Client: A methionine sits on a helix at the heart of this site, on an SCP2 domain-containing protein from Betaproteobacteria. My binder is an antibody Fv.

The target is: MALPSTLDELFAGMPARLQADKAAGVVSRFHFKLSGEPGGEWTVALDKGQCQVEKGLTGEAKCVVEASGADYLAIERGELRPEVAFMQGKIKLSNLPEMMTLMQAFSRPA

The starting Fv is: VH: QITLKESGPTLVKPTQTLTLTCTFSGFSLSTIGVIVSWIRQPPGKALEWLASINGNDAKDNNPSLKSRLTVTKDTSKNQVVLTMTNMDPVDTATYYCARSIRKYKYFAGLDIWGQGTLVTVSS VL: DIQMTQSPSSLSTSVGDRVTITCRASQDISDNLAWYQQKPGKAPKLLIYAADHLQSGVASRFSGSGSGTDFTFTISSLQPEDVATYFCQQYSWFPFTFGQGTKLEIK

Predicted structure:
């Protein structure tokens, strides 16, 4: 089982991890601003059971996620607990309930 | 139709651990966008958020109380449990559980509240 | 922590009057703001969410506006049953925070 080893792999794999039935009622847009190395900017859009991911920041986000790319990758790989990262100031969010919804909508990386 | 109810002791002594249970009906914590929160209100004072949890165990605690708070759930029983250690008289308050839901583009705030339970902490 | 500053802290006015309560956030919270009504001995009741969306079952005399840091709650024509304390709450940034409340009374 290969967990994503890069941010590009992580975001490219997100549409396949969407739980489409659970997310059928969700319309939202997320901007990820991930600093350092690895790093980058991504937009994740949810629209009624569909997920689209693109590099860069497009549209108007409901939630902006700011973290180092290394920390975010570690969270998604299960190596850093999200609540610990949040308490340590390693993640900044503009909309906590929206982010909780995002995390609920996607299955864990295999 | 949709209800939440807080249960647990109404009187505790300083240093004891408080455990409160929120039992709800008419909705499921497994529904995406559903969050259950604990909020308290000291007599005559502002509301203070304590903790939140969703169906995937995404949870957050108020950092001013973080080492004292644990929130857990039992989705099959429609219950959320708050544990708060080392109680002090300043923790005397009415404790509420409440839910929030997602309506498409928006979270709807805390749309349904329990009636609350007054917890008195005294020697 | 985001400080939520409500104004005024108390207000006494007459039935039929327009009531305005303001709430200022110490940081940009977009539209992630709710308004609650609380009567003595009762749990809070949600009136407005997302700054300007009326909760289902809430009277149309209640409204909200604003985004960013400055928010306004309005009762267009005060009724006797509106005597209560009103709170704003941000749900954008951890930890969630409430305003200190505005106690509304009738002269």
């Amino acid at each position: 089982m290969a967990l994503p080893s890069t941010l590009d792999e992580l975001f490219a794999g997100m549409p396949a991890r969407l739980q489409a039935d659970k997310a059928a009622g969700v319309v939202s847009r997320f901007h990820f601003k991930l600093s350092g190395e690895p790093g980058g900017e991504w937009t994740v859009a949810l629209d009624k059971g569909q997920c689209q991911v693109e590099k860069g920041l497009t549209g108007e986000a409901k939630c902006v996620v700011e973290a180092s790319g290394a920390d975010y990758l570690a969270i998604e790989r299960g190596e850093l607990r999200p609540e610990v990262a949040f308490m340590q100031g390693k993640i900044k969010l503009s909309n906590l309930p929206e982010m909780m919804t995002l995390m609920q909508a996607f299955s864990r990386p295999a | 139709q949709i209800t939440l109810k807080e249960s647990g002791p109404t009187l505790v002594k300083p240093t004891q651990t408080l455990t409160l249970t929120c039992t709800f009906s008419g909705f499921s914590l497994s529904t995406i966008g559903v969050i259950v929160s604990w909020i308290r209100q000291p007599p005559g004072k502002a509301l203070e958020w304590l903790a939140s949890i969703n169906g995937n165990d995404a949870k957050d605690n108020n950092p001013s109380l973080k080492s004292r708070l644990t929130v857990t759930k039992d989705t099959s029983k429609n219950q959320v449990v708050l544990t708060m250690t080392n109680m002090d008289p300043v923790d005397t308050a009415t404790y509420y559980c409440a839910r929030s839901i997602r309506k498409y583009k928006y979270f709807a705030g805390l749309d349904i509240w329990g009636q609350g339970t007054l917890v008195t902490v005294s020697s | 922590d985001i400080q939520m500053t409500q104004s005024p802290s108390s207000l006494s006015t007459s039935v039929g009057d327009r009531v305005t309560i303001t709430c200022r956030a110490s940081q940009d919270i977009s539209d992630n703001l709710a308004w609650y009504q609380q009567k003595p001995g009762k749990a809070p009741k949600l009136l407005i969410y997302a700054a300007d969306h009326l909760q289902s079952g809430v009277a149309s005399r209640f409204s909200g506006s604003g985004s960013g840091t400055d928010f306004t709650f309005t009762i267009s024509s005060l009724q006797p049953e509106d005597v209560a304390t009103y709170f704003c709450q941000q749900y954008s940034w951890f930890p969630f925070t409430f305003g200190q409340g505005t106690k509304l009374e009738i002269k």

Consultant: That is Met100. Numbering is sequential along each chain, with H: and L: marking the antibody's heavy and light chains and target residues left unprefixed. The structures and each mutation's effect are inferred from computational predictions, not measured. Each candidate is built on, and compared with, the best design so far, the incumbent.

Client: Consider H:I35T/L:F96M. H:Ile35 rests against Pro97 and Met100, and L:Phe96 against Leu96 and Pro97. Does the pair raise, lower, or preserve predicted binding?

Consultant: It lowers it, so the start remains the incumbent. The model cannot place this candidate reliably, leaving its contacts unknown. Poorer nonpolar cover around Pro97 is a plausible cause, but either mutation could be responsible.

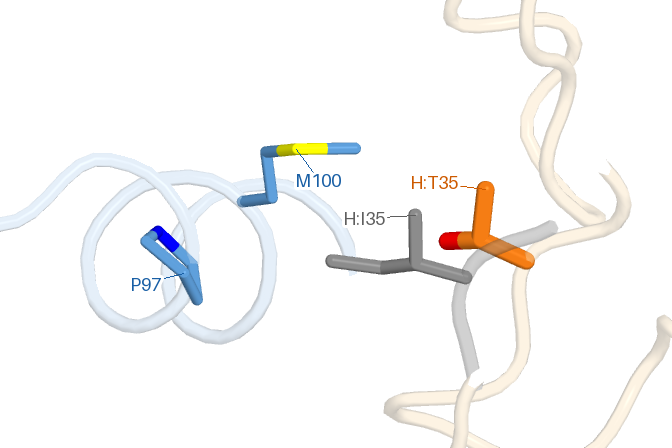
H:I35T beside Pro97 and Met100, with the old side chain gray, the new one orange and target residues blue. Dashes in these pictures mark polar contacts in a single prediction; the text goes by what most predictions agree on, which may be fewer bonds.

Client: H:Asp60, in CDR-H2, only grazes Leu96 and Met100. Is the H:D60F variant predicted to bind more tightly than the incumbent?

Consultant: Yes, much more tightly, and it becomes the incumbent. The ring packs against Phe86, Leu96 and Met100, although CDR-H3 gives up some contacts. This greasy patch probably suits a hydrocarbon far better than a carboxylate, which is costly to remove from water.

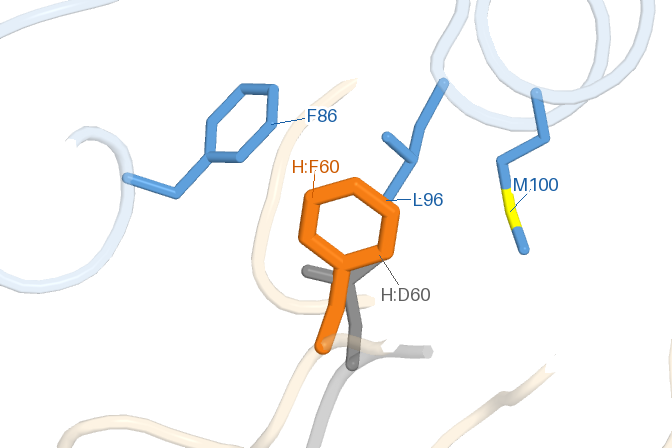
H:D60F with target residues Phe86, Leu96 and Met100.

Client: H:Ile32, in CDR-H1, touches Lys22, Val26, Thr101, Gln104 and Ala105. Does H:I32L leave binding intact?

Consultant: Yes, predicted binding is essentially untouched, and the incumbent stays. Leucine keeps all those neighbors except Val26, which H:Arg102 now reaches. Its similar size and nonpolar character likely let it do the same job.

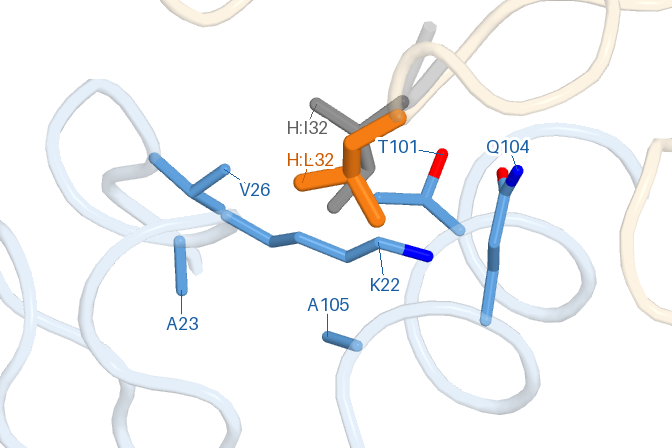
H:I32L among target residues Lys22, Val26, Thr101, Gln104 and Ala105.

Client: Consider H:I32Q/H:N61V, which changes that same isoleucine and a CDR-H2 asparagine that just brushes Met87. Does modelled binding rise, fall or hold?

Consultant: It falls sharply. H:Gln32 hydrogen-bonds to the Lys22 backbone and touches Lys22, Val26 and Gln104, while H:Val61 settles against Met87. A polar amide that no longer meets Thr101 or Ala105 may be a poor substitute for isoleucine, though the valine could share the blame.

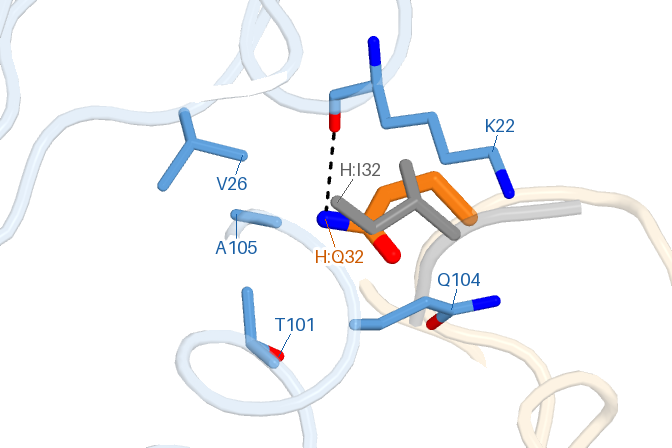
H:I32Q near target residues Lys22, Val26 and Gln104.

Client: H:Ala58 in CDR-H2 contacts Met103, and H:Tyr106 in CDR-H3 scarcely reaches Lys62. Is H:A58L/H:Y106R expected to bind more tightly than the incumbent?

Consultant: Yes, it is, and both mutations carry forward. H:Leu58 spans Pro82, Met100 and Met103. H:Arg106 finds no lasting partner on the target, but neighboring H:Lys105 regains Val27. Leucine's wider coverage of nonpolar surface is an appealing explanation, although the pairing prevents crediting either mutation alone.

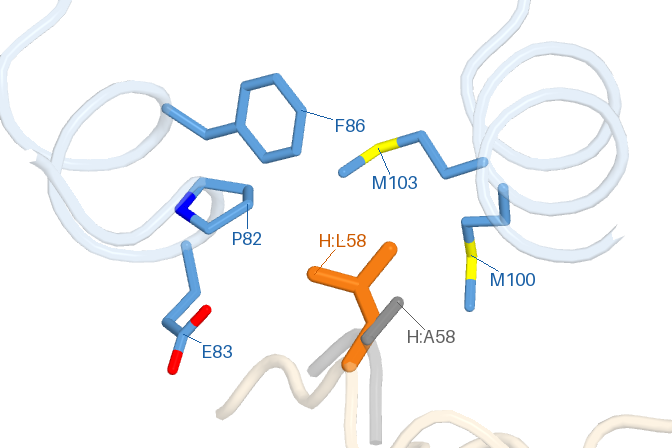
H:A58L with target residues Pro82, Glu83, Phe86, Met100 and Met103.

Client: H:Phe60 lies against Phe86, Leu96 and Met100. Does H:F60I leave binding intact?

Consultant: Yes, and it improves predicted binding, making this the incumbent. H:Ile60 keeps Phe86 and Leu96 but lets go of Met100, so the contacts alone don't explain the gain. Perhaps a smaller hydrophobic side chain fits more comfortably now that H:Leu58 occupies the same patch.

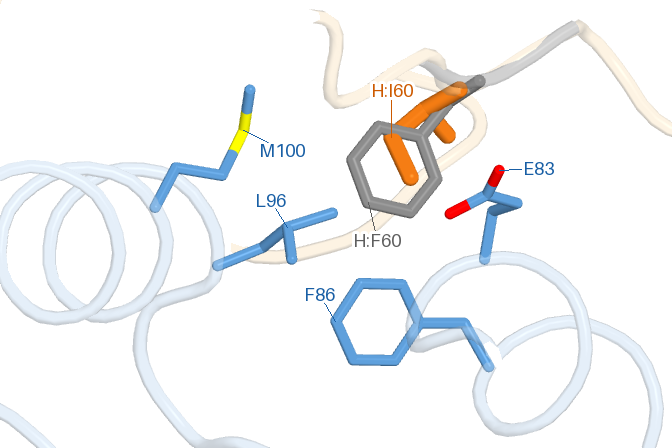
H:F60I facing target residues Glu83, Phe86, Leu96 and Met100.

Client: Consider H:I32R. In this incumbent, H:Ile32 meets Lys22, Ala23, Gln104 and Ala105. Does the mutation raise, lower, or preserve computed affinity?

Consultant: It lowers it greatly. Arginine hydrogen-bonds to the backbones of Lys22 and Ala24 and touches Val26 and Thr101, but leaves Gln104 and Ala105. Elsewhere, H:Asn56 loses its hydrogen bond to the Met103 backbone, and H:Leu58 loses Pro82. The long, charged side chain seems to disturb more than its new bonds repay.

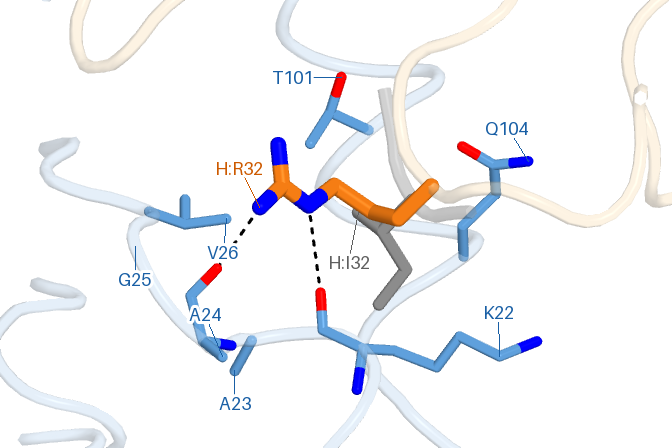
H:I32R beside target residues Lys22, Ala24, Val26 and Thr101.

Client: H:Ile35 sits on Pro97 and Met100, while L:Phe94 in CDR-L3 covers Phe86, Met87 and Leu96. Does H:I35F/L:F94W bind more tightly in the prediction?

Consultant: No; predicted binding is far weaker. H:Phe35 retains only Met100, L:Trp94 loses Met87, and the bond from H:Asn56 to Met103 disappears. Both replacements are bulkier yet reach less of the target, which suggests that at least one is too large for its space.

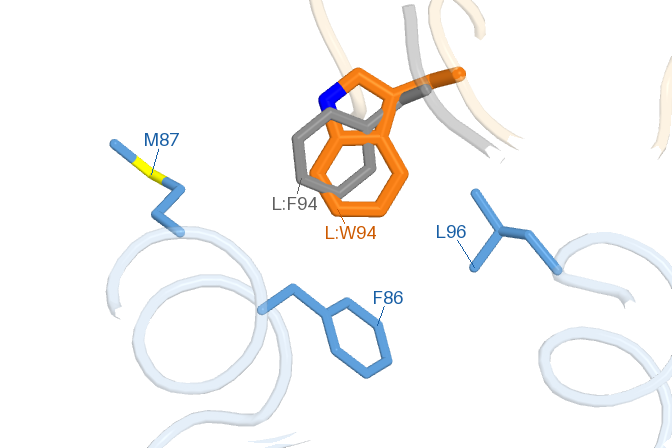
L:F94W with target residues Phe86, Met87 and Leu96.

Client: Does H:I32L leave binding intact on the present incumbent, where the isoleucine touches Lys22, Ala23, Gln104 and Ala105?

Consultant: Yes, modelled binding is about the same, so isoleucine stays. Leucine trades Lys22 for Val26 and Thr101 and keeps the rest. A medium-sized aliphatic group apparently matters more here than the exact set of neighbors.

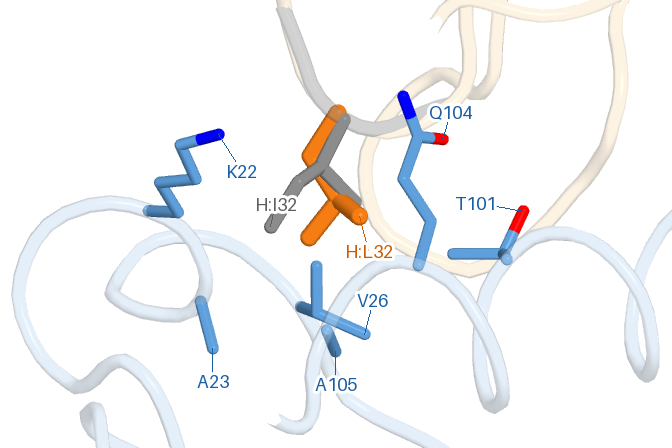
H:I32L surrounded by target residues Lys22, Ala23, Val26, Thr101, Gln104 and Ala105.

Client: Consider H:L29I/H:I32W. Besides that isoleucine, it replaces H:Leu29, a CDR-H1 residue in faint contact with Gln104. Which way does predicted binding move, if at all?

Consultant: Steeply down. H:Ile29 remains marginal. H:Trp32 contacts Lys22, Val26, Thr101, Gln104 and Ala105 and hydrogen-bonds to the Thr101 backbone, while H:Asn56 loses its bond to Met103. The local contacts don't account for the drop. The large indole may shift the loops, or the change at H:29 may reshape CDR-H1.

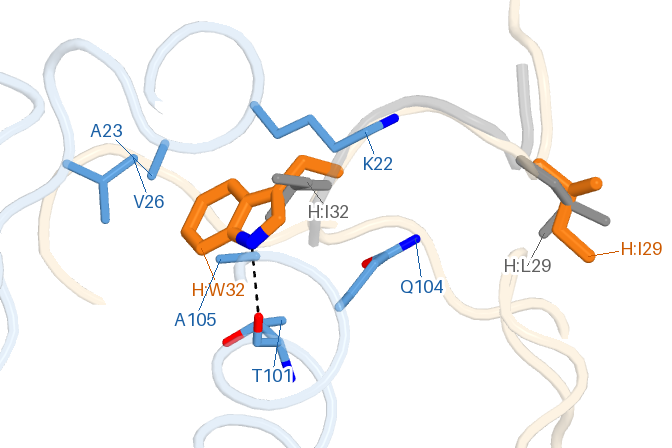
H:L29I/H:I32W near target residues Lys22, Val26, Thr101, Gln104 and Ala105.

Client: H:Arg102 in CDR-H3 forms a salt bridge with Glu98, hydrogen-bonds to the Val27 backbone and leans on Thr101. L:Phe94 covers Phe86, Met87 and Leu96. Is H:R102Q/L:F94E predicted to bind more tightly?

Consultant: No; it is predicted to bind much more weakly. H:Gln102 offers just a hydrogen bond to Glu98, and L:Glu94 hardly engages the nonpolar patch. New hydrogen bonds elsewhere, including L:Asn32 to Asn95, don't compensate. Both the lost charge pair and the lost aromatic packing could contribute.

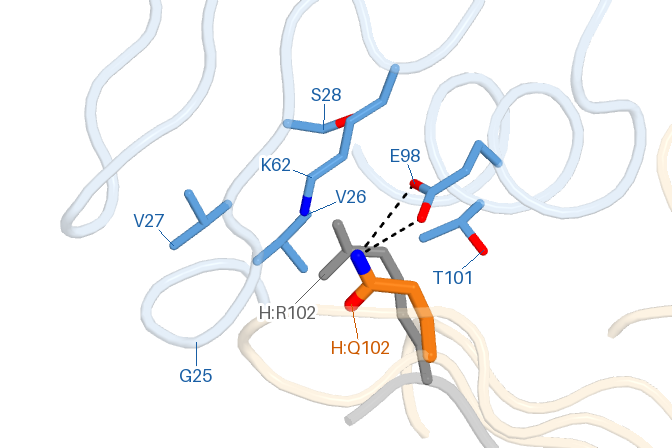
H:R102Q with target residues Val27, Glu98 and Thr101.

Client: Does H:R102P, on its own, leave binding intact when it replaces that partner of Val27, Glu98 and Thr101?

Consultant: No, it severely impairs predicted binding. Proline makes no consistent contact with the target. It has neither a charge nor a hydrogen-bond donor, so the result points to the value of arginine's polar network, though proline may also distort the loop.

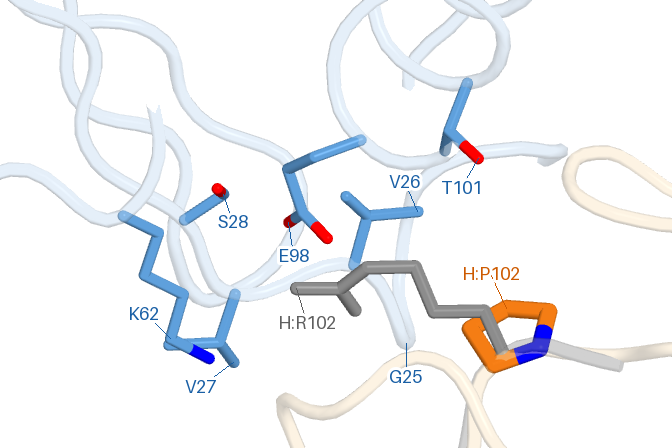
H:R102P alongside target residues Val27, Glu98 and Thr101.

Client: Consider H:G33L. H:Gly33 in CDR-H1 hydrogen-bonds through its backbone to Gln104. Is binding expected to rise, fall or hold?

Consultant: To fall a long way. Leucine touches Thr101 and Gln104, but the backbone bond is gone, and adjacent H:Ile32 loses Ala23, Gln104 and Ala105. Having no side chain probably lets glycine bring the loop right up to the helix.

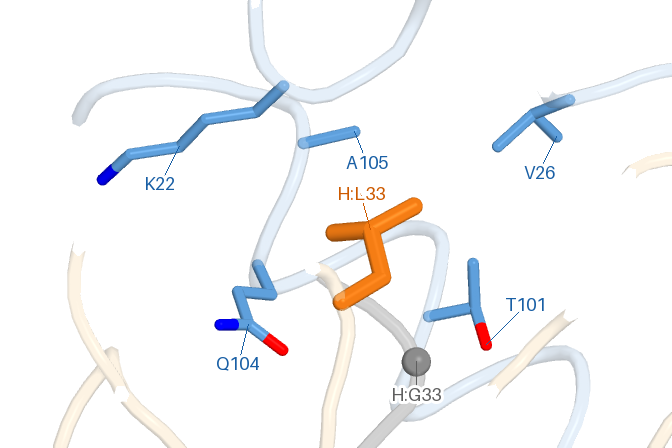
H:G33L near target residues Thr101, Gln104 and Ala105.

Client: H:Ile32 lies among Lys22, Ala23, Gln104 and Ala105, and H:Lys105 in CDR-H3 rests on Val27. Does H:I32P/H:K105E bind more tightly than the incumbent?

Consultant: No; computed binding is weaker. H:Glu105 keeps Val27 and gains a salt bridge with Lys62, but H:Pro32 reaches only Lys22, and CDR-H2 loses its Met103 bond and Pro82 contact. The lost interactions plausibly outweigh the new charge pair, whose separate effect is unknown.

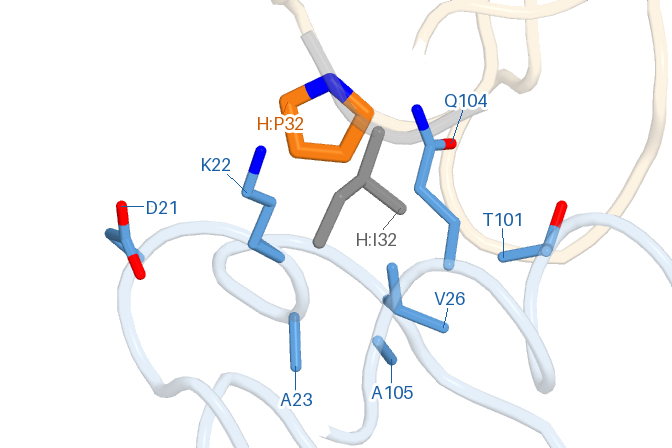
H:I32P among target residues Lys22, Ala23, Gln104 and Ala105.

Client: H:Asn54 in CDR-H2 nestles against Met100. Does H:N54H leave binding intact?

Consultant: No, modelled binding suffers badly. Histidine still touches Met100 and adds a hydrogen bond to its backbone, while H:Leu58 loses Pro82 and H:Pro63 gains Met87. These small shifts don't explain so large a loss; the ring may simply crowd a tight spot.

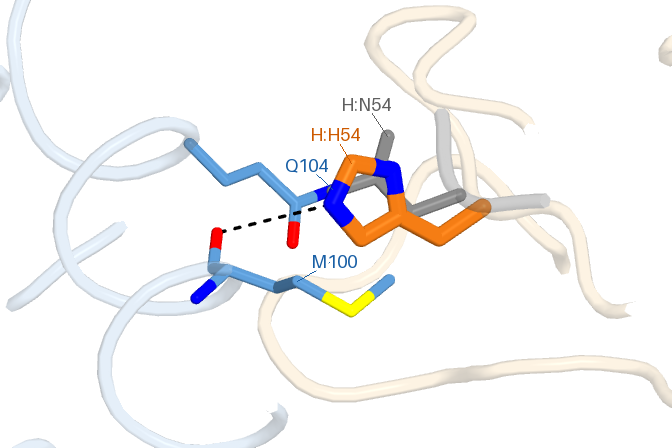
H:N54H beside target residues Met100 and Gln104.

Client: Consider H:G33Q, at the glycine whose backbone bonds to Gln104. Does it raise, lower, or preserve predicted binding?

Consultant: It lowers it by a wide margin. Glutamine touches Thr101, but the Gln104 bond vanishes, as do the contacts of H:Ile32 with Ala23 and H:Leu58 with Pro82. Since polar and nonpolar replacements both fare poorly, limited room or a need for glycine's flexibility is the likely cause.

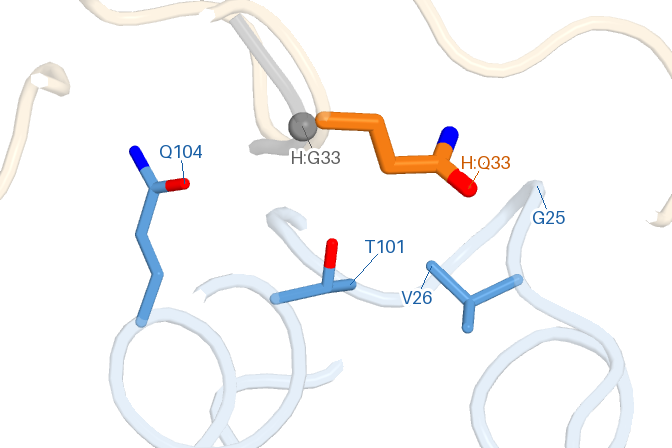
H:G33Q with target residues Gly25, Val26, Thr101 and Gln104.

Client: H:I32P/H:Y104D replaces the isoleucine between the Lys22 loop and the Gln104 helix, plus a CDR-H3 tyrosine that skims Gly25 and Val27. Is tighter binding expected?

Consultant: No; weaker binding is expected. H:Pro32 again holds only Lys22, H:Asp104 has no stable target contact, and H:Leu58 loses Pro82. Both candidates with H:Pro32 decline, which casts suspicion on the proline without isolating it.

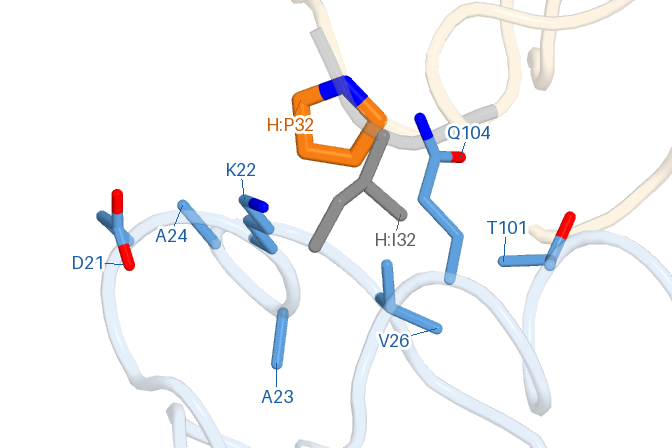
H:I32P near target residues Lys22, Ala23, Val26 and Gln104.

Client: H:Ile60 presses against Phe86 and Leu96. Does H:I60L leave binding intact?

Consultant: Yes, predicted binding is essentially unchanged, and the incumbent stays. Leucine keeps both partners and adds Met100, while H:Pro63 gains Met87 and H:Leu58 loses Pro82. The patch appears to accept either aliphatic shape.

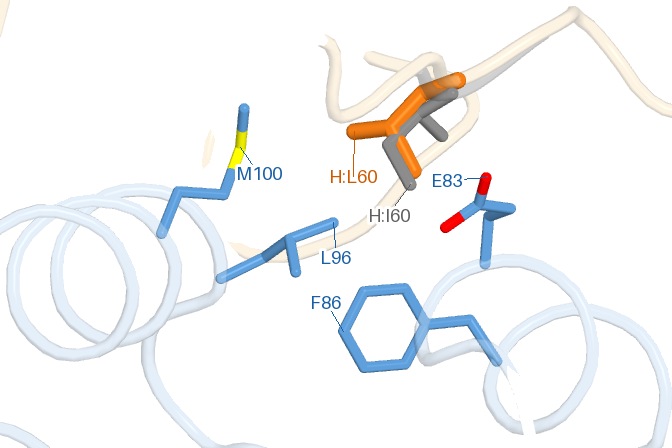
H:I60L facing target residues Glu83, Phe86, Leu96 and Met100.

Client: Which design ranks highest overall?

Consultant: The one carrying H:A58L/H:D60I/H:Y106R relative to the start. It is predicted to bind far better than the starting Fv, with a confidently modelled interface.

Its sequence is: VH: QITLKESGPTLVKPTQTLTLTCTFSGFSLSTIGVIVSWIRQPPGKALEWLASINGNDLKINNPSLKSRLTVTKDTSKNQVVLTMTNMDPVDTATYYCARSIRKYKRFAGLDIWGQGTLVTVSS VL: DIQMTQSPSSLSTSVGDRVTITCRASQDISDNLAWYQQKPGKAPKLLIYAADHLQSGVASRFSGSGSGTDFTFTISSLQPEDVATYFCQQYSWFPFTFGQGTKLEIK

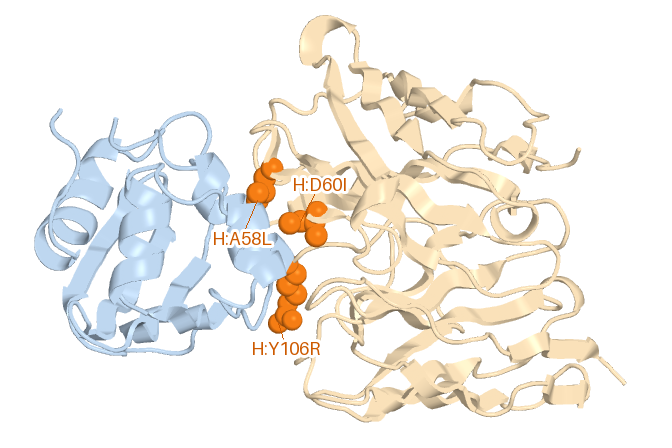
The final complex, with the target pale blue, the binder pale orange and side chains that differ from the start as orange spheres.

Client: What does this target want from a binder?

Consultant: The predictions favor nonpolar cover over Phe86, Leu96 and Met100. That means isoleucine or leucine at H:60, ahead of phenylalanine and well ahead of aspartate, and probably leucine at H:58, though its benefit is seen only alongside H:Arg106. H:Ile35, H:Phe107, L:Trp93, L:Phe94 and L:Phe96 extend that cover, taking in Met87 and Pro97.

They also favor a medium aliphatic side chain at H:32, glycine at H:33 for the backbone bond to Gln104, compact asparagine at H:54, and arginine at H:102 to link Glu98 with the Val27 backbone. They argue against charge on the greasy patch, added bulk where the loops hug the helix, and trading close packing for an extra hydrogen bond or salt bridge.